Nanobody variants against Clostridium stage V sporulation protein G

The target was stage V sporulation protein G from Clostridium, possibly one domain of it, and the binder was a 119-residue nanobody.

Target sequence: MEITNIKIIKNESILKNTNLKGFAAITIDGEFVVNGIRIIEGKRGIFLDFPSRKNKVGRYINVAFPISNEARKKIEDAVMKVYNDKKE

Starting design: QLQLVESGGGLVQPGGSLRLSCEASGFTFDNYFNQWYRQAPGKQRELVAFIFSGDDILYADSVKGRFTISRDNAKNTVYLQMNSLRPEDTAIYYCVTWIPTRRGEDDYWGKGTPVTVSS

Folding the sequences together gives this model.
């Protein structure tokens, strides 16, 4: 599994505290896009909130997400590299 | 052929309102990042507003509370409602769409629509 493209839109707001830092989309193997990933400031640092849909009882269910720690770390590391490099 | 066509710009007095439109042809907006950028003379382009879905919206601090981005998928059109306009909002406004399934560029840019806020 290769992350072949990453698009980031940063939230540059400074007027209020917000945990939403931006949005990402990733392309896997040049063939498959996971769009609408939220970049969130959490208590232990920045994390990715993967796409979800609201189910019939009002709870959010992720519809695209990494199922292994290795895949999750690969995606997180790739996105965070691009996220941090956009400041340069 | 993919195209983005902005309209709705013009001359308006301070405190006035304009609604910009961006109509897409050759593709549909509903799965893509949609953005409005602006560039004043001698300044760098800046992100004004972003929408992915109804809950996934960002605004620049300078326009928050005054501008509203929206999308009408039936008309394949993205809007920027600009209220309480100030001279500082004078710029060329660009519709920008990031299209991940297209071969080539990360972003497609419209030609821009000029907005002048002056008495």
């Amino acid at each position: 599994m290769e992350i072949t493209n990453i698009k980031i839109i940063k939230n540059e707001s400074i007027l209020k505290n917000t945990n939403l830092k931006g949005f990402a989309a990733i392309t896997i193997d040049g063939e498959f896009v996971v769009n609408g990933i939220r970049i969130i400031e959490g208590k232990r640092g920045i994390f990715l909130d993967f796409p979800s849909r609201k189910n019939k009882v009002g709870r959010y269910i992720n519809v695209a997400f990494p199922i292994s720690n290795e895949a999750r770390k690969k995606i997180e590391d790739a996105v965070m590299k691009v996220y941090n490099d956009k400041k340069e | 052929q993919l195209q983005l066509v902005e309209s709705g710009g013009g001359l308006v007095q301070p405190g006035g309102s304009l609604r910009l439109s961006c109509e897409a042809s050759g593709f549909t907006f509903d799965n893509y990042f949609n953005q409005w950028y602006r560039q004043a003379p001698g300044k760098q382009r800046e992100l004004v507003a972003f929408i992915f879905s109804g809950d996934d919206i960002l605004y620049a601090d300078s326009v928050k509370g005054r501008f509203t981005i929206s999308r009408d998928n039936a008309k394949n059109t993205v809007y920027l409602q600009m209220n309480s306009l100030r001279p500082e909002d004078t710029a060329i406004y660009y519709c920008v769409t990031w299209i991940p399934t297209r071969r080539g560029e990360d972003d497609y840019w419209g030609k821009g629509t000029p907005v002048t806020v002056s008495s």

All structures and outcomes were computed, and none was measured by experiment. Numbering is sequential along each chain, not an antibody scheme, and residues are the binder's unless assigned to the target.

The starting design lay across the target's strands, with Phe33, Gln35, Phe50, Leu58 and Trp98 covering a hydrophobic patch around target Ile9, Phe23 and Ala25. Asp56 and Asp107 formed salt bridges with target Arg38 and Lys7, respectively, while framework residues Asp61 and Lys64 hydrogen-bonded to a target loop at Ser13. This design was the first running best.

The first change was Asp56 to His in CDR2, where the aspartate touched target Phe23 and paired with target Arg38. This variant was thought to leave the binder about as able to bind, and was not kept. His56 hydrogen-bonded to the backbone of target Gly36, and Asp55 took over the salt bridge, probably offsetting the loss.

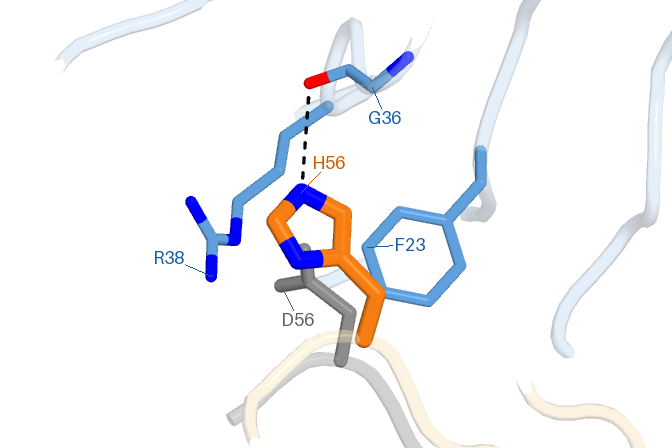
Asp56 to His, with the old side chain gray, the new one orange, and target Phe23, Gly36 and Arg38 blue. Throughout, dashed lines are the polar contacts of just the one model drawn; the discussion ignores those that don't recur across predictions.

Phe50 to Tyr was combined with Asp56 to Glu. Phe50, in CDR2, had rested on target Ile9 and Phe23. With these substitutions, the binder was predicted to bind less strongly. Both positions kept their contacts, but Phe33 lost target Ala24 and Ala25. An added hydroxyl may suit the hydrophobic patch poorly, though neither change was isolated.

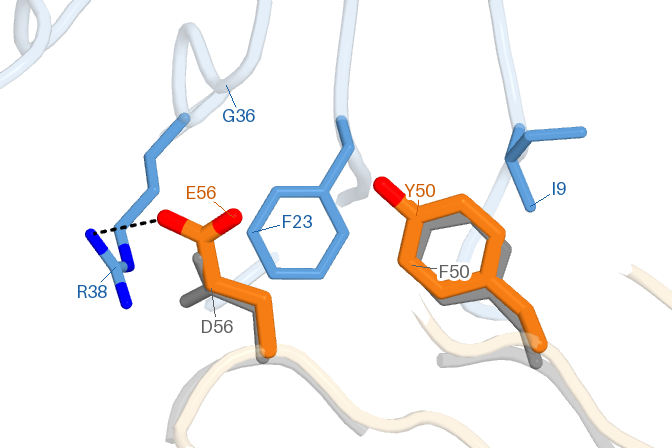
Phe50 to Tyr and Asp56 to Glu, with target Ile9, Phe23 and Arg38.

Next came Phe50 to Leu with Asp107 to Glu, which lengthened the CDR3 partner of target Lys7. Compared with the running best, the pair was predicted to reduce affinity greatly. The binder could not be placed reliably, so no contacts explained the loss.

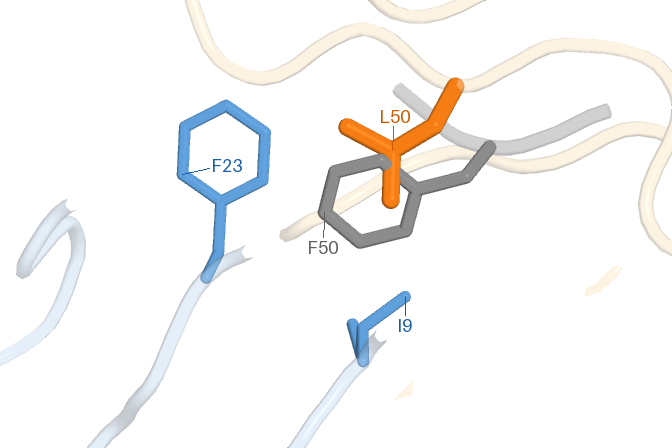
Phe50 to Leu, with target Ile9 and Phe23.

Gln35 to Phe was paired with Trp98 to Asp. Gln35 in CDR1 had touched target Ile9, and Trp98 in CDR3 had covered target Lys7 and Ala25. The variant was expected to be far less able to bind. Its placement was uncertain; crowding at 35 or losing the ring at 98 could have been responsible.

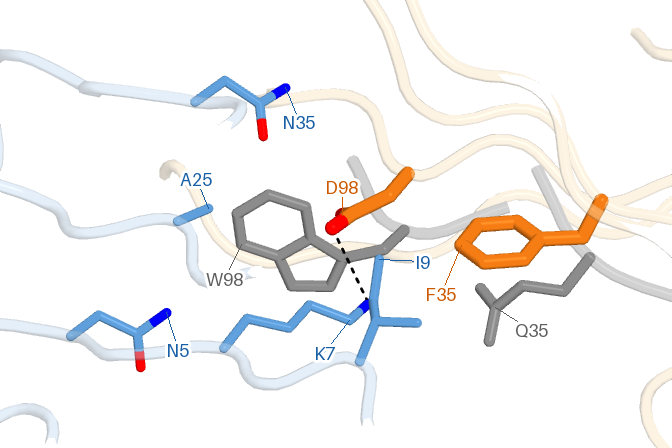
Gln35 to Phe and Trp98 to Asp, with target Lys7, Ile9 and Ala25.

Glu105 to Ser replaced a CDR3 residue with no lasting target contact. The binder was modelled as binding with roughly unchanged strength, and the starting design stayed. Ser105 only grazed target Asn5, apparently too lightly to matter.

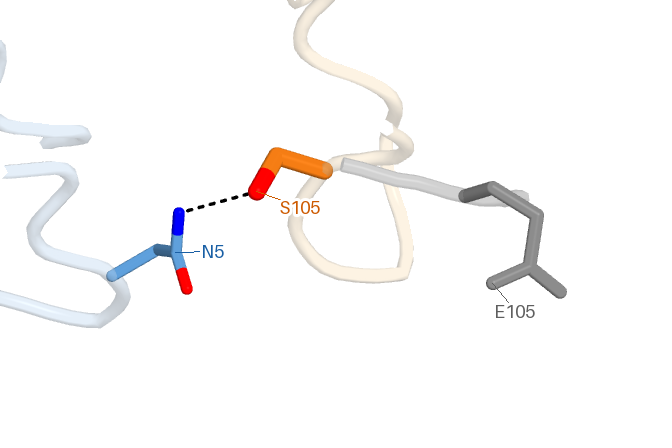
Glu105 to Ser near target Asn5, with the old binder laid onto the new pose.

Glu105 to Ser was then combined with Phe33 to Trp. In CDR1, Phe33 had contacted target Lys7, Ile9, Phe23, Ala24, Ala25 and Asn35. The pair was predicted to enhance affinity, and both changes entered the running best. Trp33 also reached target Ile8 and hydrogen-bonded to target Asn35. Since serine alone had done little, the gain probably came from the indole, which offers a broader face and an NH donor.

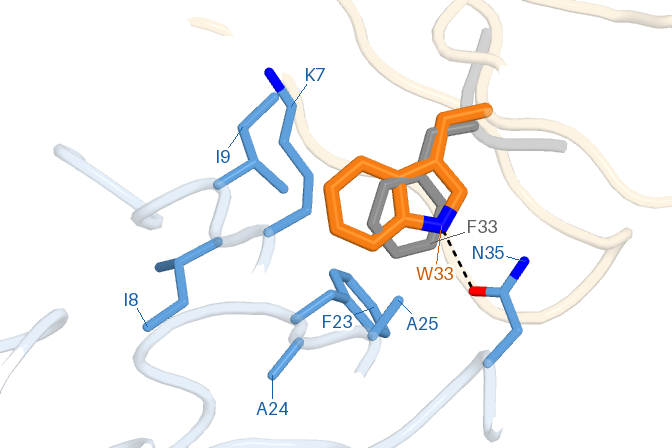
Phe33 to Trp, with target Lys7, Ile8, Ile9, Phe23 and Asn35.

Leu58 to Val came with Ser105 to Gly. Leu58, in CDR2, had lain against target Asn11 and Phe23. This variant was predicted to leave the binder less able to bind. Val58 kept both neighbours and the Gly104 backbone bonded to target Asn5, but Gln35 lost target Ile9. A shorter side chain or a looser loop may have been the cost.

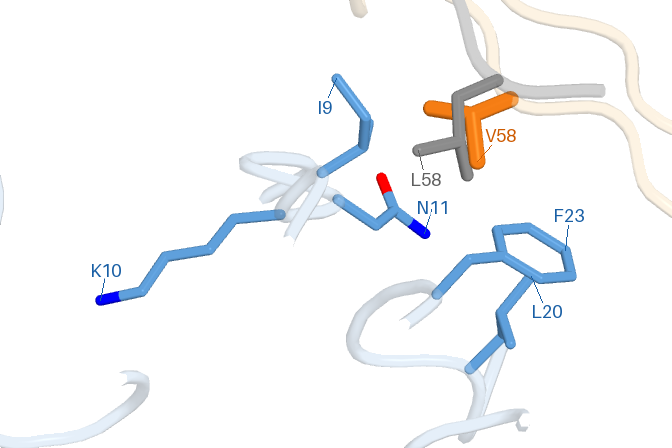
Leu58 to Val, with target Ile9, Asn11 and Phe23.

Ser105 to Leu enlarged the residue that had brushed target Asn5. Bearing it, the binder was expected to bind less strongly. Leu105 made a backbone hydrogen bond to target Asn5 and met target Lys7 and Val33. Trp98 gained contacts, but Trp33 lost target Lys7 and Ile8, and Pro100 lost target Val33. The leucine seemed to compete for surface already covered.

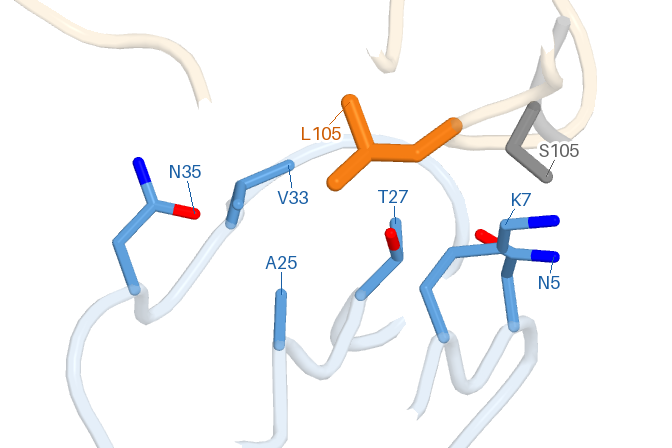
Ser105 to Leu, with target Asn5, Lys7 and Val33.

Asn31 to Phe altered a CDR1 residue whose backbone bonded to target Asn35. The change was predicted to roughly preserve affinity and was not kept. Gln35 lost target Ile9, but the backbone bond survived, presumably because it needed no particular side chain.

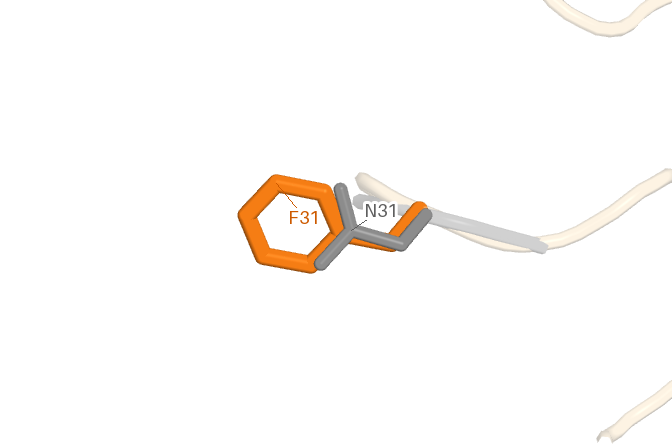
Asn31 to Phe, with no target residue close enough to draw.

Phe50 to Trp and Leu58 to Phe enlarged two residues that shared target Phe23. The resulting binder was modelled as far less able to bind. Trp50 kept the old contacts and Phe58 reached target Ile14 and Leu15, but hydrogen bonds from Trp33 to target Asn35 and from Asp61 to the target Ile14 backbone disappeared. The combined bulk may have shifted the binder.

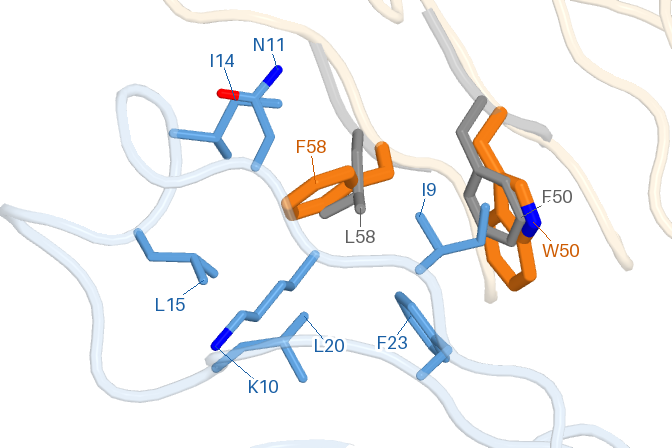
Phe50 to Trp and Leu58 to Phe, with target Ile9, Ile14, Leu15 and Phe23.

Leu58 to Val was then tried alone, beside target Asn11 and Phe23. With this substitution, predicted binding was weaker. The contact partners were unchanged and did not explain it, though the shorter, beta-branched valine may have fitted less snugly.

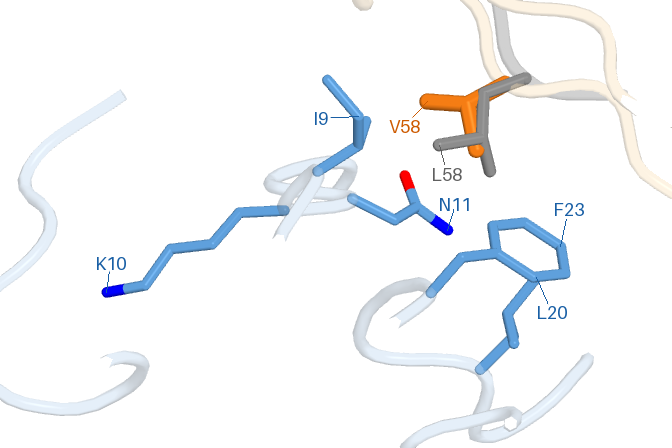
Leu58 to Val, with target Asn11, Leu20 and Phe23.

Trp33 to Leu removed the ring that spanned the target's strands and bonded to target Asn35. Against the running best, this was predicted to reduce affinity. Leu33 touched only target Asn35, suggesting it was too small to cover the patch.

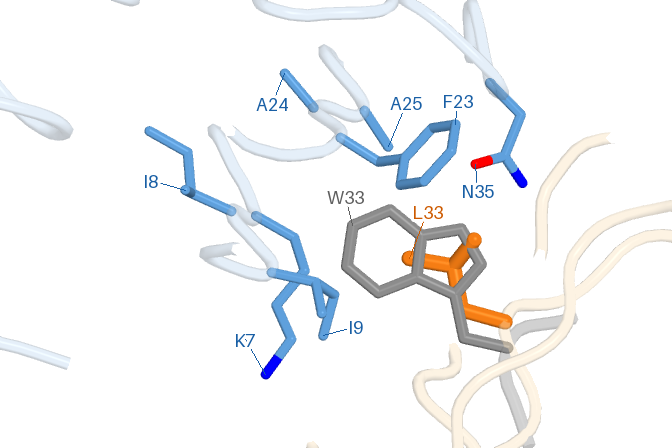
Trp33 to Leu, with target Lys7, Ile9, Phe23, Ala25 and Asn35.

Asp55 to Thr, at a CDR2 position skimming target Arg38, accompanied Leu58 to Gln, beside target Asn11 and Phe23. The variant was expected to be far less able to bind. Thr55 remained peripheral, Gln58 lost target Asn11, and Asp61 lost its bond to target Ile14. A polar amide plausibly suited position 58 poorly, but the changes were not separated.

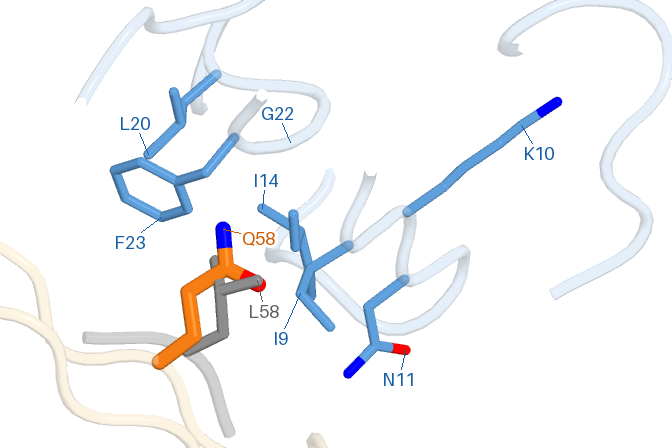
Leu58 to Gln, with target Asn11, Ile14 and Phe23.

Asp56 to Met was paired with Pro100 to Val. Asp56 had engaged target Phe23 and Arg38, and Pro100 in CDR3 had touched target Val33. The binder was predicted to bind about as strongly, and neither change was kept. Val100 retained its contact, while Met56 lay along target Phe23, Gly36 and Arg38, perhaps making up for the lost salt bridge.

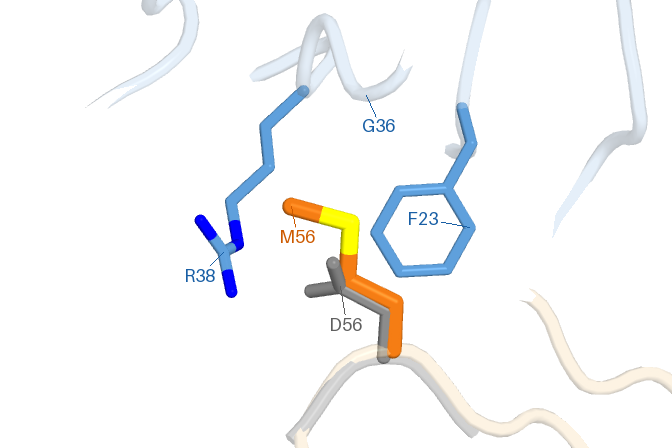
Asp56 to Met, with target Phe23, Gly36 and Arg38.

Phe52 to Lys came with Leu58 to Tyr. Phe52, in CDR2, had covered target Asn35 and Gly36. Together they were predicted to reduce affinity sharply. No dependable complex emerged, so a positive charge near target Arg38 and excess bulk at 58 remained only possible causes.

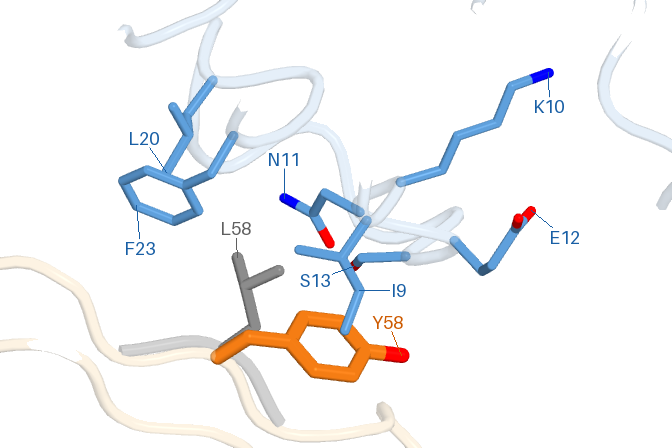
Leu58 to Tyr near target Asn11 and Phe23, with the variant laid onto the earlier design's pose.

Tyr32 to Asn changed a CDR1 residue with no consistent target contact. The variant was predicted to leave the binder better able to bind, and became the running best. Asn32 made no stable contact either. However, the Asp55 backbone bonded to target Arg38, Leu58 reached target Leu20, and Asp61 switched from the backbone of target Ile14 to that of target Leu15. The effect was probably indirect, perhaps through loop positioning.

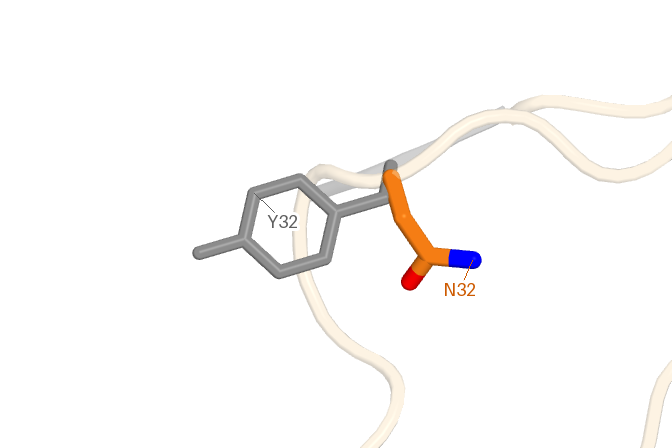
Tyr32 to Asn, with no target residue close enough to draw.

Asp56 to His was repeated on this background, again replacing the partner of target Phe23 and Arg38. The binder was now predicted to bind more strongly, and the change was carried forward. His56 touched both residues and bonded to the target Gly36 backbone. Leu58 replaced Gln35 against target Ile9, and Asp61 returned to target Ile14. The histidine had not contacted target Arg38 in the first variant, so the intervening changes may have seated it better.

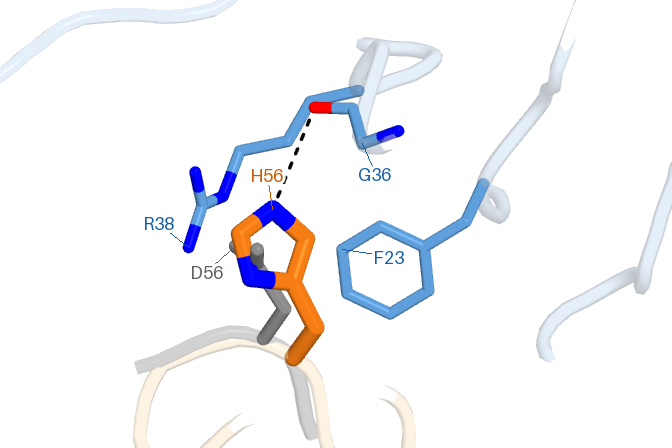
Asp56 to His, with target Phe23, Gly36 and Arg38.

Trp33 to Phe restored the starting residue where the indole covered target Lys7, Ile8, Ile9, Ala24 and Ala25. Compared with the running best, this was predicted to reduce affinity greatly. Phe33 gained target Phe23 but lost target Ile8 and the hydrogen bond to target Asn35. Leu47 and Leu58 also left target Ile9, and new contacts from Gln35 and Ser105 apparently could not compensate.

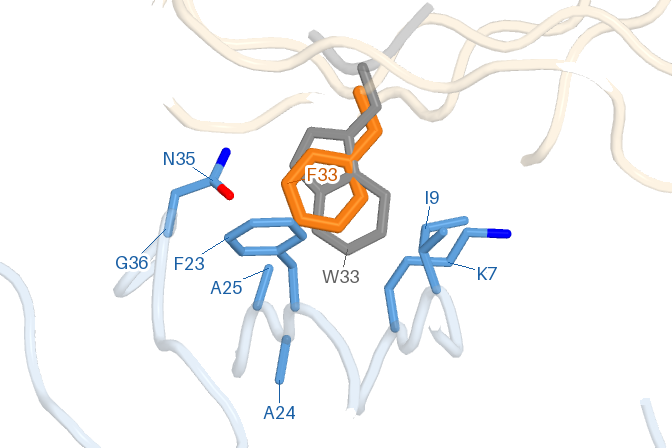
Trp33 to Phe, with target Lys7, Ile9, Phe23 and Asn35.

Asp55 to Gly removed the side chain of a residue whose backbone bonded to target Arg38. The variant was expected to be about as able to bind, and was not kept. His56 lost contact with target Arg38, but the backbone bond persisted, suggesting the carboxylate mattered little.

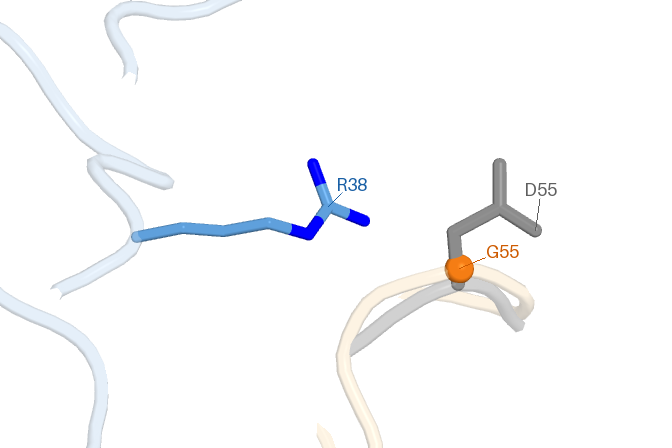
Asp55 to Gly, with target Arg38.

The overall best design carried Tyr32 to Asn, Phe33 to Trp, Asp56 to His and Glu105 to Ser. Its predicted binding was far better than the start's, and its interface was modelled with confidence.

Final design: QLQLVESGGGLVQPGGSLRLSCEASGFTFDNNWNQWYRQAPGKQRELVAFIFSGDHILYADSVKGRFTISRDNAKNTVYLQMNSLRPEDTAIYYCVTWIPTRRGSDDYWGKGTPVTVSS

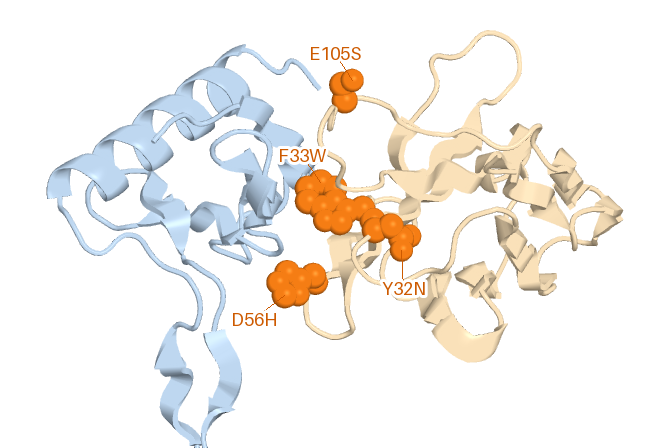
The final complex, with the target pale blue, the binder pale orange and side chains differing from the start as orange spheres.

For this target, the predictions favored close hydrophobic coverage of the strands around target Ile9, Phe23 and Ala25, edged with polar bonds. Position 33 did best with tryptophan, which combined broad coverage with a hydrogen bond to target Asn35. Leucine was preferred to valine at 58. Every replacement of Phe50, Phe52 or Trp98 fared worse, as did aromatic or polar residues at 58, although always alongside another change. Histidine was favored at 56 only in the later background, and asparagine at 32 helped without steady contact. Around the rim, the best model kept Asp107 on target Lys7, and Asp61 and Lys64 on target Ser13, while the backbone contacts at 31 and 55 tolerated phenylalanine and glycine, respectively. The predictions argued against shrinking 33, enlarging 50 and 58 together, or placing a bulky leucine at 105.